The target is the ribonuclease P protein component from Bacteroidota: MSVLKYTFPKEERLKSRKKLQELFSSGKRIYAGPLKLLYVSEPAQAGFVKCGVGANGRYFKKAVDRNRIKRLLREAYRLQQHSLKEHALKQSTNLSVFLLFTGKELPDYGSIYESVEIALQKLLKQLNEVAV

The starting binder is an antibody Fv, its heavy and light chains each numbered sequentially: VH: QVQLVQSGAEVKKPGASVKVSCKASGYTFFKGMINWMRQAPGQGLEWMGWIHLGFRKTTYADKFQGRVTFTLDTSISTAYMELSRLRSDDTAVYYCARGDFDLGGNAFAYWGQGTLVTVSS VL: DVVMTQSPLSLPVTLGQPASISCRSSQSLVNIYGLNRLHWYLQKPGQSPQLLIYLASYRYSGVPDRFSGSGSGTDFTLKISRVEAEDVGVYYCMQNSQGPVTFGQGTKLEIK

Folding the sequences together gives this model.
């Protein structure tokens, strides 16, 4: 059924400065514990998802800590991304998504994985409400 | 079974408008896009644009920008294509089409039967 | 706009023999997931187009297995292993990898 892989290559990562500015200024927000998910959606023939990740620099001054949080977010997203990609493909929707860790303490992977799971479930619910 | 049923053939004068309907049967009308194509006699297929059913947004091919409008009436599961300021070279069969919800890639799995629009002076 | 070029434009074939149709695009049709967004349609005389192959190589439901698609990037091929009388019509490739959606010119298949 699915033709999608469990990869998260650089082409699927949200890098555009203009799109990131749009996300943080006017994107829709979803909260799951210490995780904030920002997104914008638009109709598109191709239908794809681009996802960026981040950690709050106010709480994590060391680059090694921010990079660890980003790696955890990317891995958790990589393993749970398929339902979102399928939605984008089947519903002809381009999604720009940003996962921001807003907690004050370094997270473990289990808590990040659960927070990403909840955030993506809430996102899919909101996207399906727009489709109805 | 998913079907797209279009309105009947029309004969129009140059300068007039035509509105073609495309009625979808079943539960899938609220998903994805309806695409519109046309085919002049003896010619190939030409894409005119799409309307996204969830976002209610449209994209028109440049050639038709300013002359074509796509609309929806969701209460009767129907999409409409209106083409204005008709010319004789707008004579064509007009098609609506959409993807199969279970396929990736949004290929046009379902096509209406076509609506012949004849523009004669 | 992505230009889709089919070859040949006219294809007379002896019944029971193989047929091959080429479609070339002016730009790559591979999306960010590695899927080639190139699709093949058959328009039989007097009918609406019908989907044969999607994503370059996947056969749509109900399409006989004598139809196969191949290719990647900019070069694509539709093959019919044994042409039957019901295969007569015009074959179109279509891309929806990049806007606007574009079709090839069509290949008219006839039995000679």
């Amino acid at each position: 059924m699915s033709v999608l892989k469990y990869t998260f290559p650089k082409e699927e990562r949200l890098k555009s400065r203009k799109k990131l500015q749009e996300l943080f200024s006017s994107g829709k927000r979803i909260y799951a514990g210490p995780l904030k998910l920002l997104y914008v959606s638009e109709p598109a023939q191709a239908g794809f998802v681009k996802c960026g990740v981040g950690a709050n620099g106010r709480y994590f001054k060391k680059a090694v800590d921010r990079n660890r949080i980003k790696r955890l977010l990317r891995e958790a997203y990589r393993l749970q991304q398929h339902s979102l990609k399928e939605h984008a493909l089947k519903q002809s929707t381009n999604l720009s998504v940003f996962l921001l860790f807003t907690g004050k303490e370094l997270p473990d992977y289990g808590s990040i994985y659960e927070s990403v799971e909840i955030a993506l479930q809430k996102l899919l619910k909101q996207l399906n409400e727009v489709a109805v | 079974q998913v079907q797209l049923v279009q309105s009947g053939a029309e004969v129009k004068k140059p300068g007039a408008s035509v509105k073609v309907s495309c009625k979808a049967s079943g539960y899938t009308f609220f998903k994805g896009m309806i695409n519109w194509m046309r085919q002049a006699p003896g010619q190939g297929l030409e894409w005119m644009g799409w309307i996204h059913l969830g976002f209610r947004k449209t994209t028109y091919a440049d050639k038709f920008q300013g002359r074509v409008t796509f609309t929806l009436d969701t209460s009767i599961s129907t999409a409409y294509m209106e083409l204005s300021r008709l010319r004789s070279d707008d004579t064509a069969v007009y098609y609506c089409a959409r993807g199969d919800f279970d396929l990736g890639g949004n290929a046009f799995a379902y096509w209406g039967q076509g609506t012949l629009v004849t523009v004669s002076s | 706009d992505v230009v889709m070029t089919q070859s040949p434009l006219s294809l007379p074939v002896t019944l029971g023999q193989p047929a091959s149709i080429s479609c070339r695009s002016s730009q790559s049709l591979v999306n960010i997931y590695g899927l080639n967004r190139l699709h093949w349609y058959l328009q039989k005389p007097g009918q609406s187009p019908q989907l044969l192959i999607y994503l370059a190589s996947y056969r749509y439901s109900g399409v006989p297995d004598r139809f196969s698609g191949s290719g990647s990037g900019t070069d694509f091929t539709l093959k019919i292993s044994r042409v039957e009388a019901e295969d007569v019509g015009v074959y179109y490739c279509m891309q929806n990898s990049q806007g606007p959606v574009t079709f090839g010119q069509g290949t008219k298949l006839e039995i000679k």

All structures and binding effects here are predictions from modelled interfaces, not measurements.

Heavy Gly104, in CDR-H3, has no lasting contact with the target. Is complex formation favoured or disfavoured by editing Gly104 to Leu?

Strongly favoured, according to the prediction, and this candidate becomes the reference. The leucine lies against Glu86, Leu89 and Lys90 on a target helix. It probably helps by covering nonpolar surface that glycine, with no side chain, cannot reach. Contacts also shift elsewhere, with the backbones of light Asn96 and Gln98 gaining hydrogen bonds to target Gln45.

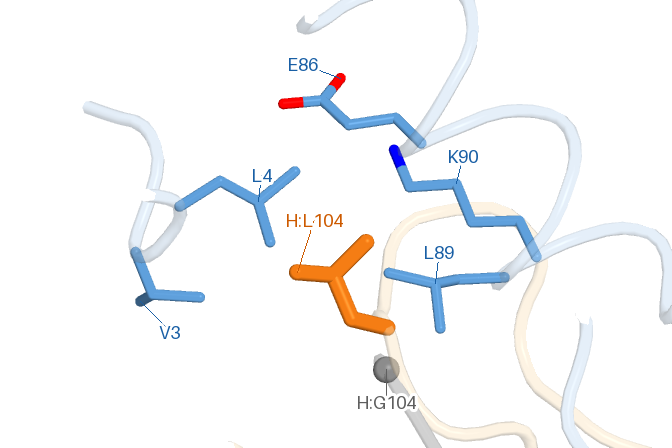
Heavy Gly104 to Leu, with the old residue in gray, the new in orange, and target Val3, Leu4, Glu86, Leu89 and Lys90 in blue. In every panel, a dashed line is a polar contact in that particular model; the text counts only contacts that most of the models share.

Light Arg37, in CDR-L1, hydrogen-bonds to the backbone of target Gln45 and Ala46, while light Gly99, in CDR-L3, grazes that glutamine. Which binds more tightly, the reference or a candidate with Arg37 to Phe and Gly99 to Asp?

The candidate is predicted to, so both edits are kept. Phe37 gives up the hydrogen bonds and rests on target Ala46 and Leu89, while Asp99 remains marginal. Heavy Asn35 also gains a hydrogen bond to target Gln45. An aromatic ring may suit this nonpolar patch better than a charge, though the two edits cannot be judged separately.

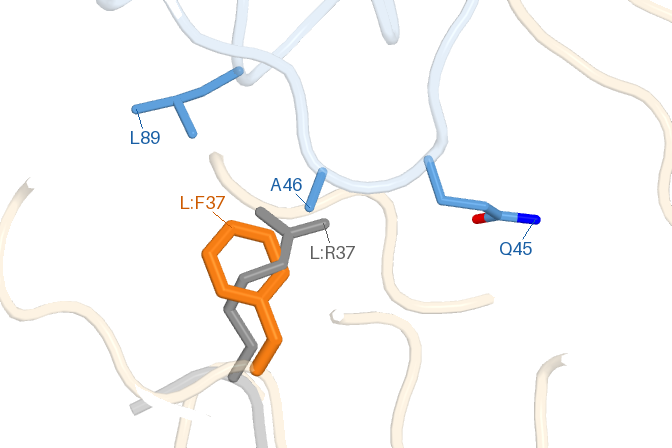
Light Arg37 to Phe, with target Gln45, Ala46 and Leu89.

Light Tyr58, in CDR-L2, leans on target Val3. Would Tyr58 to Asn hurt how the binder sticks?

No, the prediction shows no real effect, and the reference stands. The shorter asparagine has no consistent contact with the target, which suggests that the ring's contact with this loop residue is worth little.

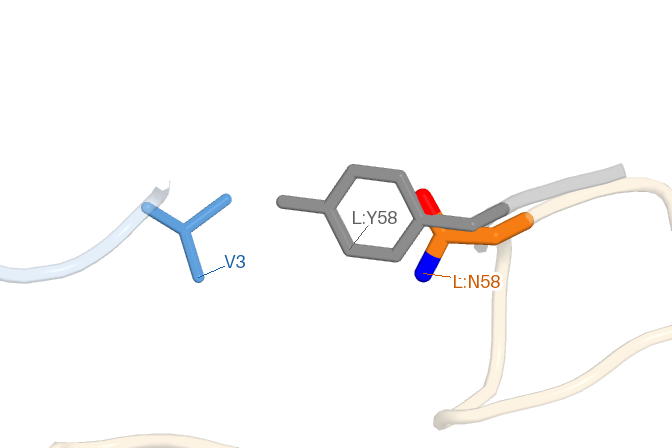
Light Tyr58 to Asn, with target Val3.

In CDR-L3, light Asn96 sits against target Gln45 and light Asp99 just reaches it. What happens to complex formation with Asn96 to Asp and Asp99 to Glu?

It is predicted to be disfavoured, and neither edit is kept. Both new residues touch the glutamine much as before, but heavy Asn106 loses its hydrogen bond to target Ser92, heavy Trp50 parts from target Gln45, and light Phe37 from target Leu89. An added negative charge at the interface may unsettle its neighbours, although the longer glutamate could also contribute.

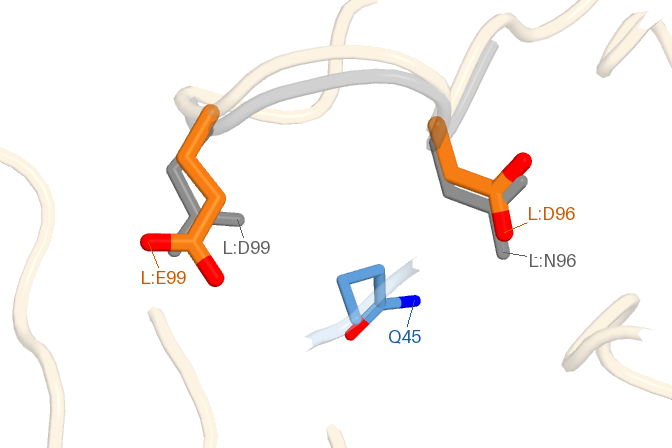
Light Asn96 to Asp and Asp99 to Glu, with target Gln45.

In CDR-H3, heavy Phe101 brushes target Lys90 and Gln91, and heavy Leu103 brushes target Leu89 and Lys90. How does binding fare with Phe101 to Ile and Leu103 to Ile?

Predicted binding is unchanged, so the reference stays. Each isoleucine only skims target Lys90. Both positions seem peripheral enough to accept these nonpolar exchanges.

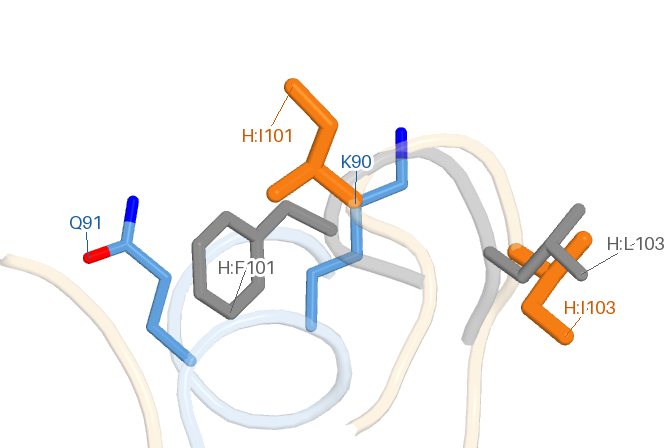
Heavy Phe101 to Ile and Leu103 to Ile, with target Lys90 and Gln91.

Is complex formation favoured or disfavoured by light Asn96 to Leu, at the position that rests on target Gln45?

Neither; it is expected to be unaffected, and the asparagine stays. Leucine keeps the contact, so a polar side chain appears unnecessary here. This fits the idea that charge was the trouble with aspartate, without proving it.

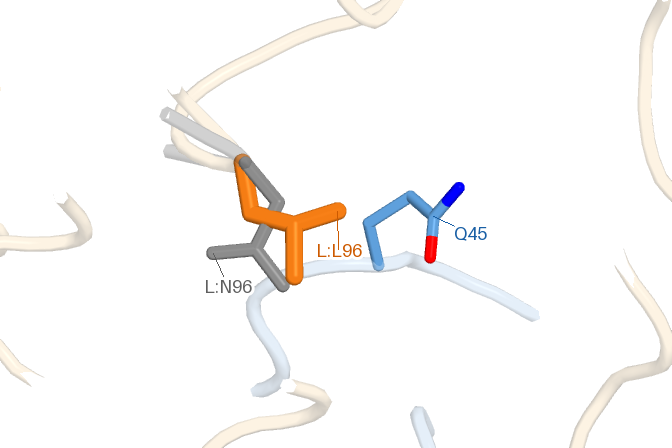
Light Asn96 to Leu, with target Gln45.

Heavy Phe101 lightly touches target Lys90 and Gln91, and light Ser97, in CDR-L3, is at the fringe of target Ala46. Which binds more tightly, the reference or a candidate with Phe101 to Leu and Ser97 to Phe?

The candidate, as modelled, and it becomes the reference. Both new side chains make the same faint contacts as the old. Elsewhere, heavy His52 settles against target Ser92 and heavy Leu104 against target Val3, but those gains also appear in the disfavoured candidate carrying light Asp96. The contacts do not explain this result, and neither edit can take sole credit.

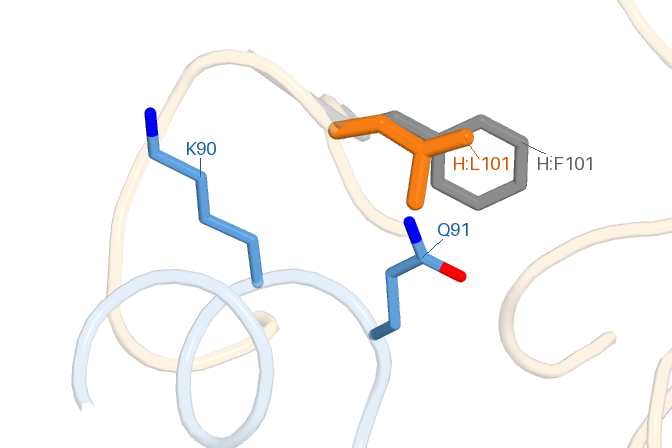
Heavy Phe101 to Leu, with target Lys90 and Gln91.

Heavy Met33, in CDR-H1, lies across target Pro43, Ala44, Gln45 and Ser92, while heavy Leu103 grazes target Leu89 and Lys90. Would Met33 to Leu with Leu103 to Ile hurt the binder's hold?

No, little effect is predicted, and the reference is retained. Leu33 reaches only target Gln45 and Ser92, and Ile103 skims target Lys90. Methionine's longer reach seems dispensable, perhaps because other heavy-chain residues still cover target Pro43.

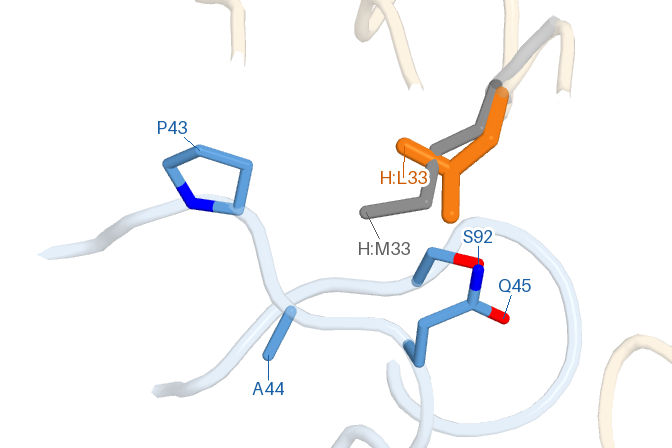
Heavy Met33 to Leu, with target Pro43, Ala44, Gln45 and Ser92.

Heavy Phe55, in CDR-H2, covers the target's strand residues Ser41, Glu42, Pro43 and Thr93, and light Asp99 just meets target Gln45. What do Phe55 to Lys and Asp99 to Tyr do to complex formation?

They are predicted to disfavour it, and both are dropped. Lys55 hydrogen-bonds to target Ser41 and still touches Pro43, but leaves Glu42 and Thr93, while Tyr99 finds no stable partner. Heavy His52 also loses its hydrogen bonds to the backbone of target Gln91 and Ser92. The flat ring probably both covers the strands and steadies the histidine, though the light-chain edit may share the blame.

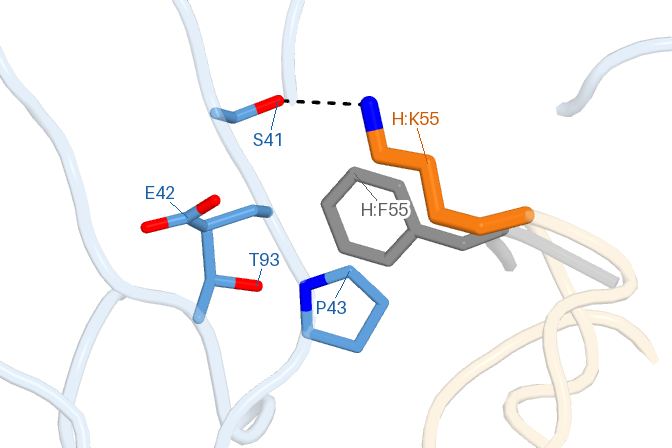
Heavy Phe55 to Lys, with target Ser41, Glu42, Pro43 and Thr93.

Light Tyr33, in CDR-L1, nestles among target Leu4, Glu12, Phe48, Lys85 and Leu89 and hydrogen-bonds to the backbone of target Val49. Heavy Leu103 brushes target Leu89 and Lys90. What is the binding outcome of Tyr33 to Asn with Leu103 to Arg?

Impaired binding is predicted, so the reference holds. Asn33 touches target Leu4 and hydrogen-bonds to target Glu12, but the other contacts vanish. Arg103 is as marginal as the leucine was, making the lost aromatic ring the likelier cause.

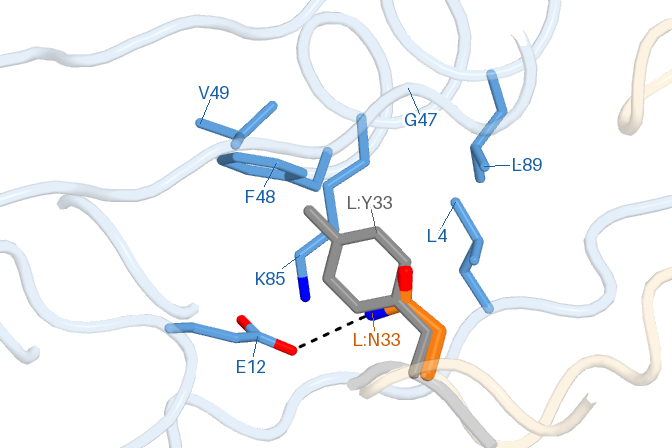
Light Tyr33 to Asn, with target Leu4, Glu12, Phe48, Val49, Lys85 and Leu89.

Heavy Asp102, in CDR-H3, grazes target Lys90, and light Ile32, in CDR-L1, rests on target Glu11, Glu12 and Phe48. Is complex formation favoured or disfavoured by Asp102 to Glu with Ile32 to His?

Neither, by the prediction, and the edits are not carried on. Glu102 stays at the margin, and His32 keeps target Glu11 and Phe48 while losing Glu12. This partly polar surface apparently tolerates either side chain.

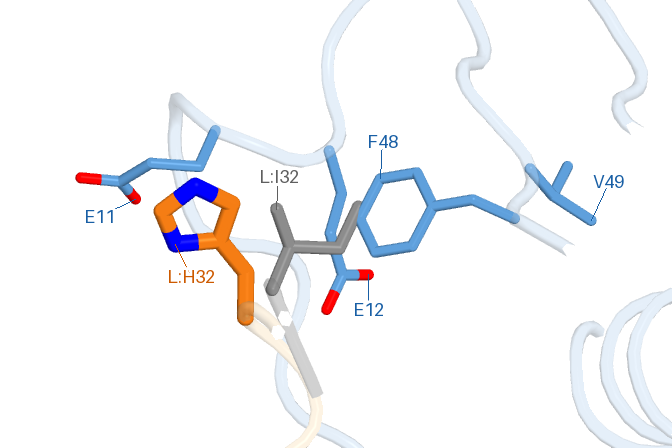
Light Ile32 to His, with target Glu11, Glu12, Phe48 and Val49.

Heavy Phe30, in CDR-H1, touches Val130 near the end of the target chain. Which binds more tightly, the reference or the Phe30 to Asn candidate?

Neither; they look equivalent in the prediction, and the phenylalanine stays. Asparagine meets the same valine, so this contact does not seem to need a large hydrophobic group.

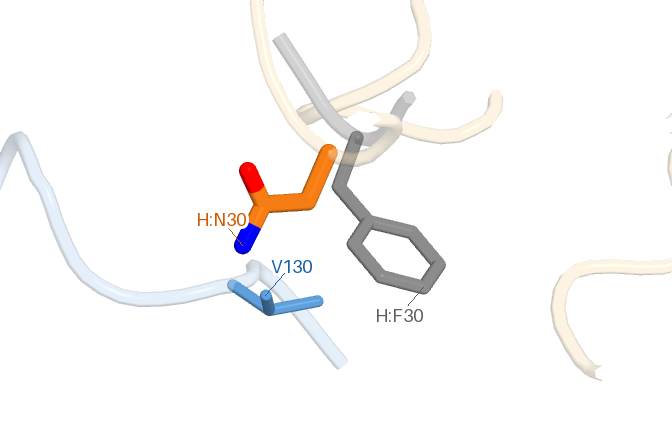
Heavy Phe30 to Asn, with target Val130.

Heavy Asn106, in CDR-H3, hydrogen-bonds to target Gln45 and Ser92. Would Asn106 to Ser hurt binding when paired with heavy Phe30 to Asn, beside target Val130?

No real effect is expected, and the reference remains. Asn30 again meets the valine. Ser106 loses target Ser92 but bonds to both the side chain and the backbone of target Gln45, which may be an even trade.

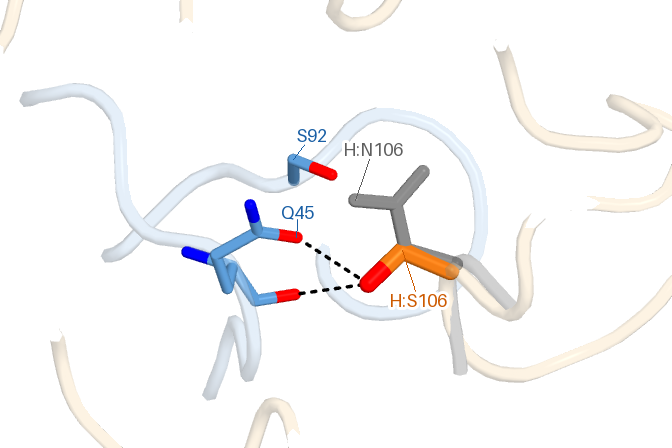
Heavy Asn106 to Ser, with target Gln45 and Ser92.

Heavy Leu104 lies against target Val3, Glu86, Leu89 and Lys90, and light Tyr33 fills the site around target Phe48 while bonding to the backbone of target Val49. How does complex formation respond to Leu104 to Asp with Tyr33 to Phe?

It is predicted to be strongly disfavoured, and both edits are discarded. Asp104 hydrogen-bonds to the backbone of target Val3 and still touches Leu89, but loses Glu86 and Lys90. Phe33 preserves the ring contacts but lacks the hydroxyl for the hydrogen bond. A carboxylate on nonpolar surface near a glutamate is probably costly, and the missing hydroxyl may add to that; their shares are unknown.

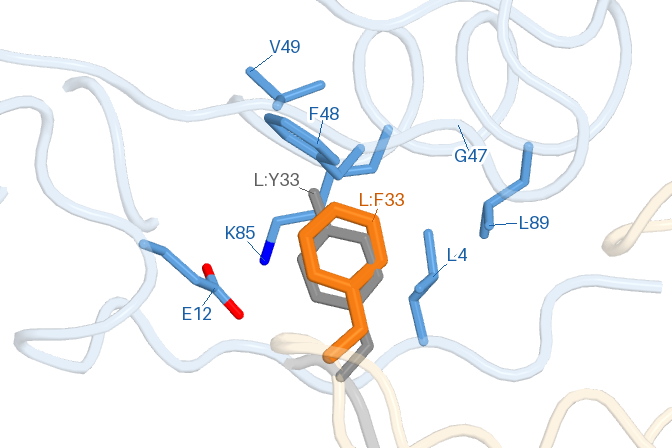
Light Tyr33 to Phe, with target Leu4, Glu12, Phe48, Val49, Lys85 and Leu89.

With heavy Asn106 bonded to target Gln45 and Ser92, and light Tyr58 resting on target Val3, what becomes of binding after Asn106 to Gly and Tyr58 to Phe?

Computed binding is unchanged, as is the reference. Phe58 keeps the valine contact, though heavy Leu104 loses it, and Gly106 only brushes target Gln45 and Leu89. The asparagine's hydrogen bonds may bring little net gain, since water can satisfy the same groups.

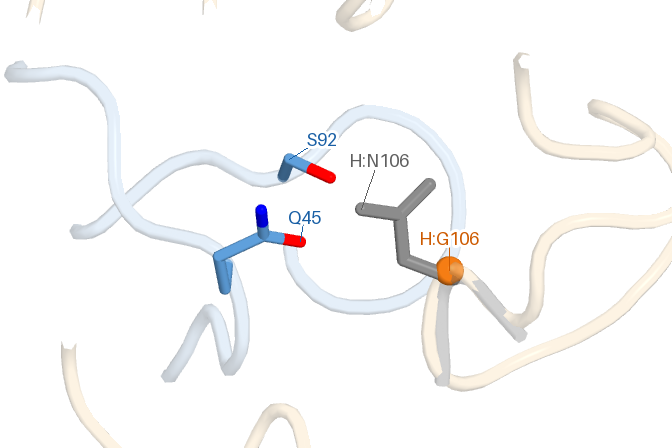
Heavy Asn106 to Gly, with target Gln45 and Ser92.

Heavy Phe30 sits on target Val130, and heavy Leu103 skims target Leu89 and Lys90. Is complex formation favoured or disfavoured by Phe30 to Asn with Leu103 to Val?

Neither; it is predicted to be unaffected, so the edits are left out. Both replacements keep the earlier contacts, consistent with tolerant positions at the rim of the interface.

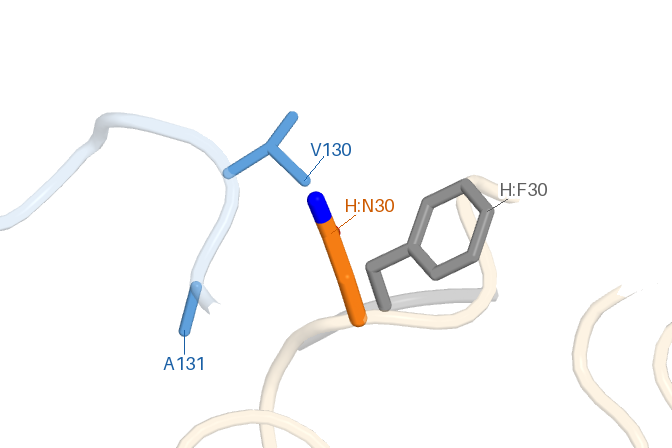
Heavy Phe30 to Asn, with target Val130 and Ala131.

The best design overall carries heavy Phe101 to Leu and Gly104 to Leu, with light Arg37 to Phe, Ser97 to Phe and Gly99 to Asp, and is predicted to bind far better than the start: VH: QVQLVQSGAEVKKPGASVKVSCKASGYTFFKGMINWMRQAPGQGLEWMGWIHLGFRKTTYADKFQGRVTFTLDTSISTAYMELSRLRSDDTAVYYCARGDLDLLGNAFAYWGQGTLVTVSS VL: DVVMTQSPLSLPVTLGQPASISCRSSQSLVNIYGLNFLHWYLQKPGQSPQLLIYLASYRYSGVPDRFSGSGSGTDFTLKISRVEAEDVGVYYCMQNFQDPVTFGQGTKLEIK

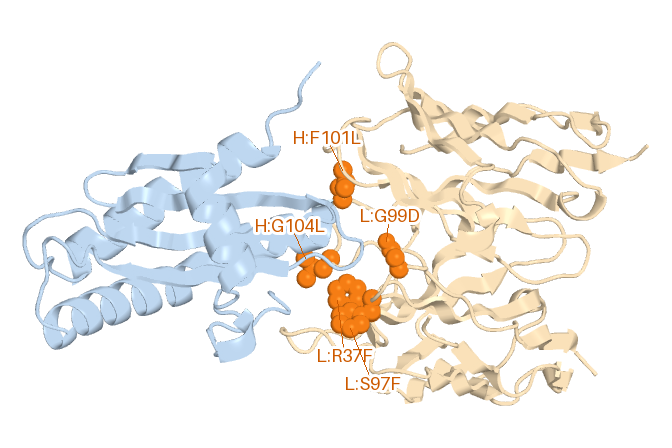
The whole final complex, with the target in pale blue, the binder in pale orange, and side chains that differ from the start as orange spheres.

What does this target want from a binder?

The predictions favour nonpolar cover around target Leu89. The clearest case is leucine at heavy 104, the only improvement traced to a single edit. Paired edits also point to phenylalanine at light 37, tyrosine at light 33 with both its ring and its hydroxyl, and phenylalanine at heavy 55 over target Pro43, beside the backbone-binding heavy His52. Heavy Leu101 and light Phe97 are favoured together, for unclear reasons.

Heavy 30, 33, 102, 103 and 106 and light 32 and 58 each accept at least one substitute with little predicted change, and light 96 accepts neutral leucine. The candidates predicted to bind worse put a charge at heavy 104, heavy 55 or light 96, or shrink light 33 to a small polar residue. Each has a second edit, but these changes look best avoided: where a large hydrophobic side chain gives way to a polar one in those candidates, a new hydrogen bond does not rescue predicted binding.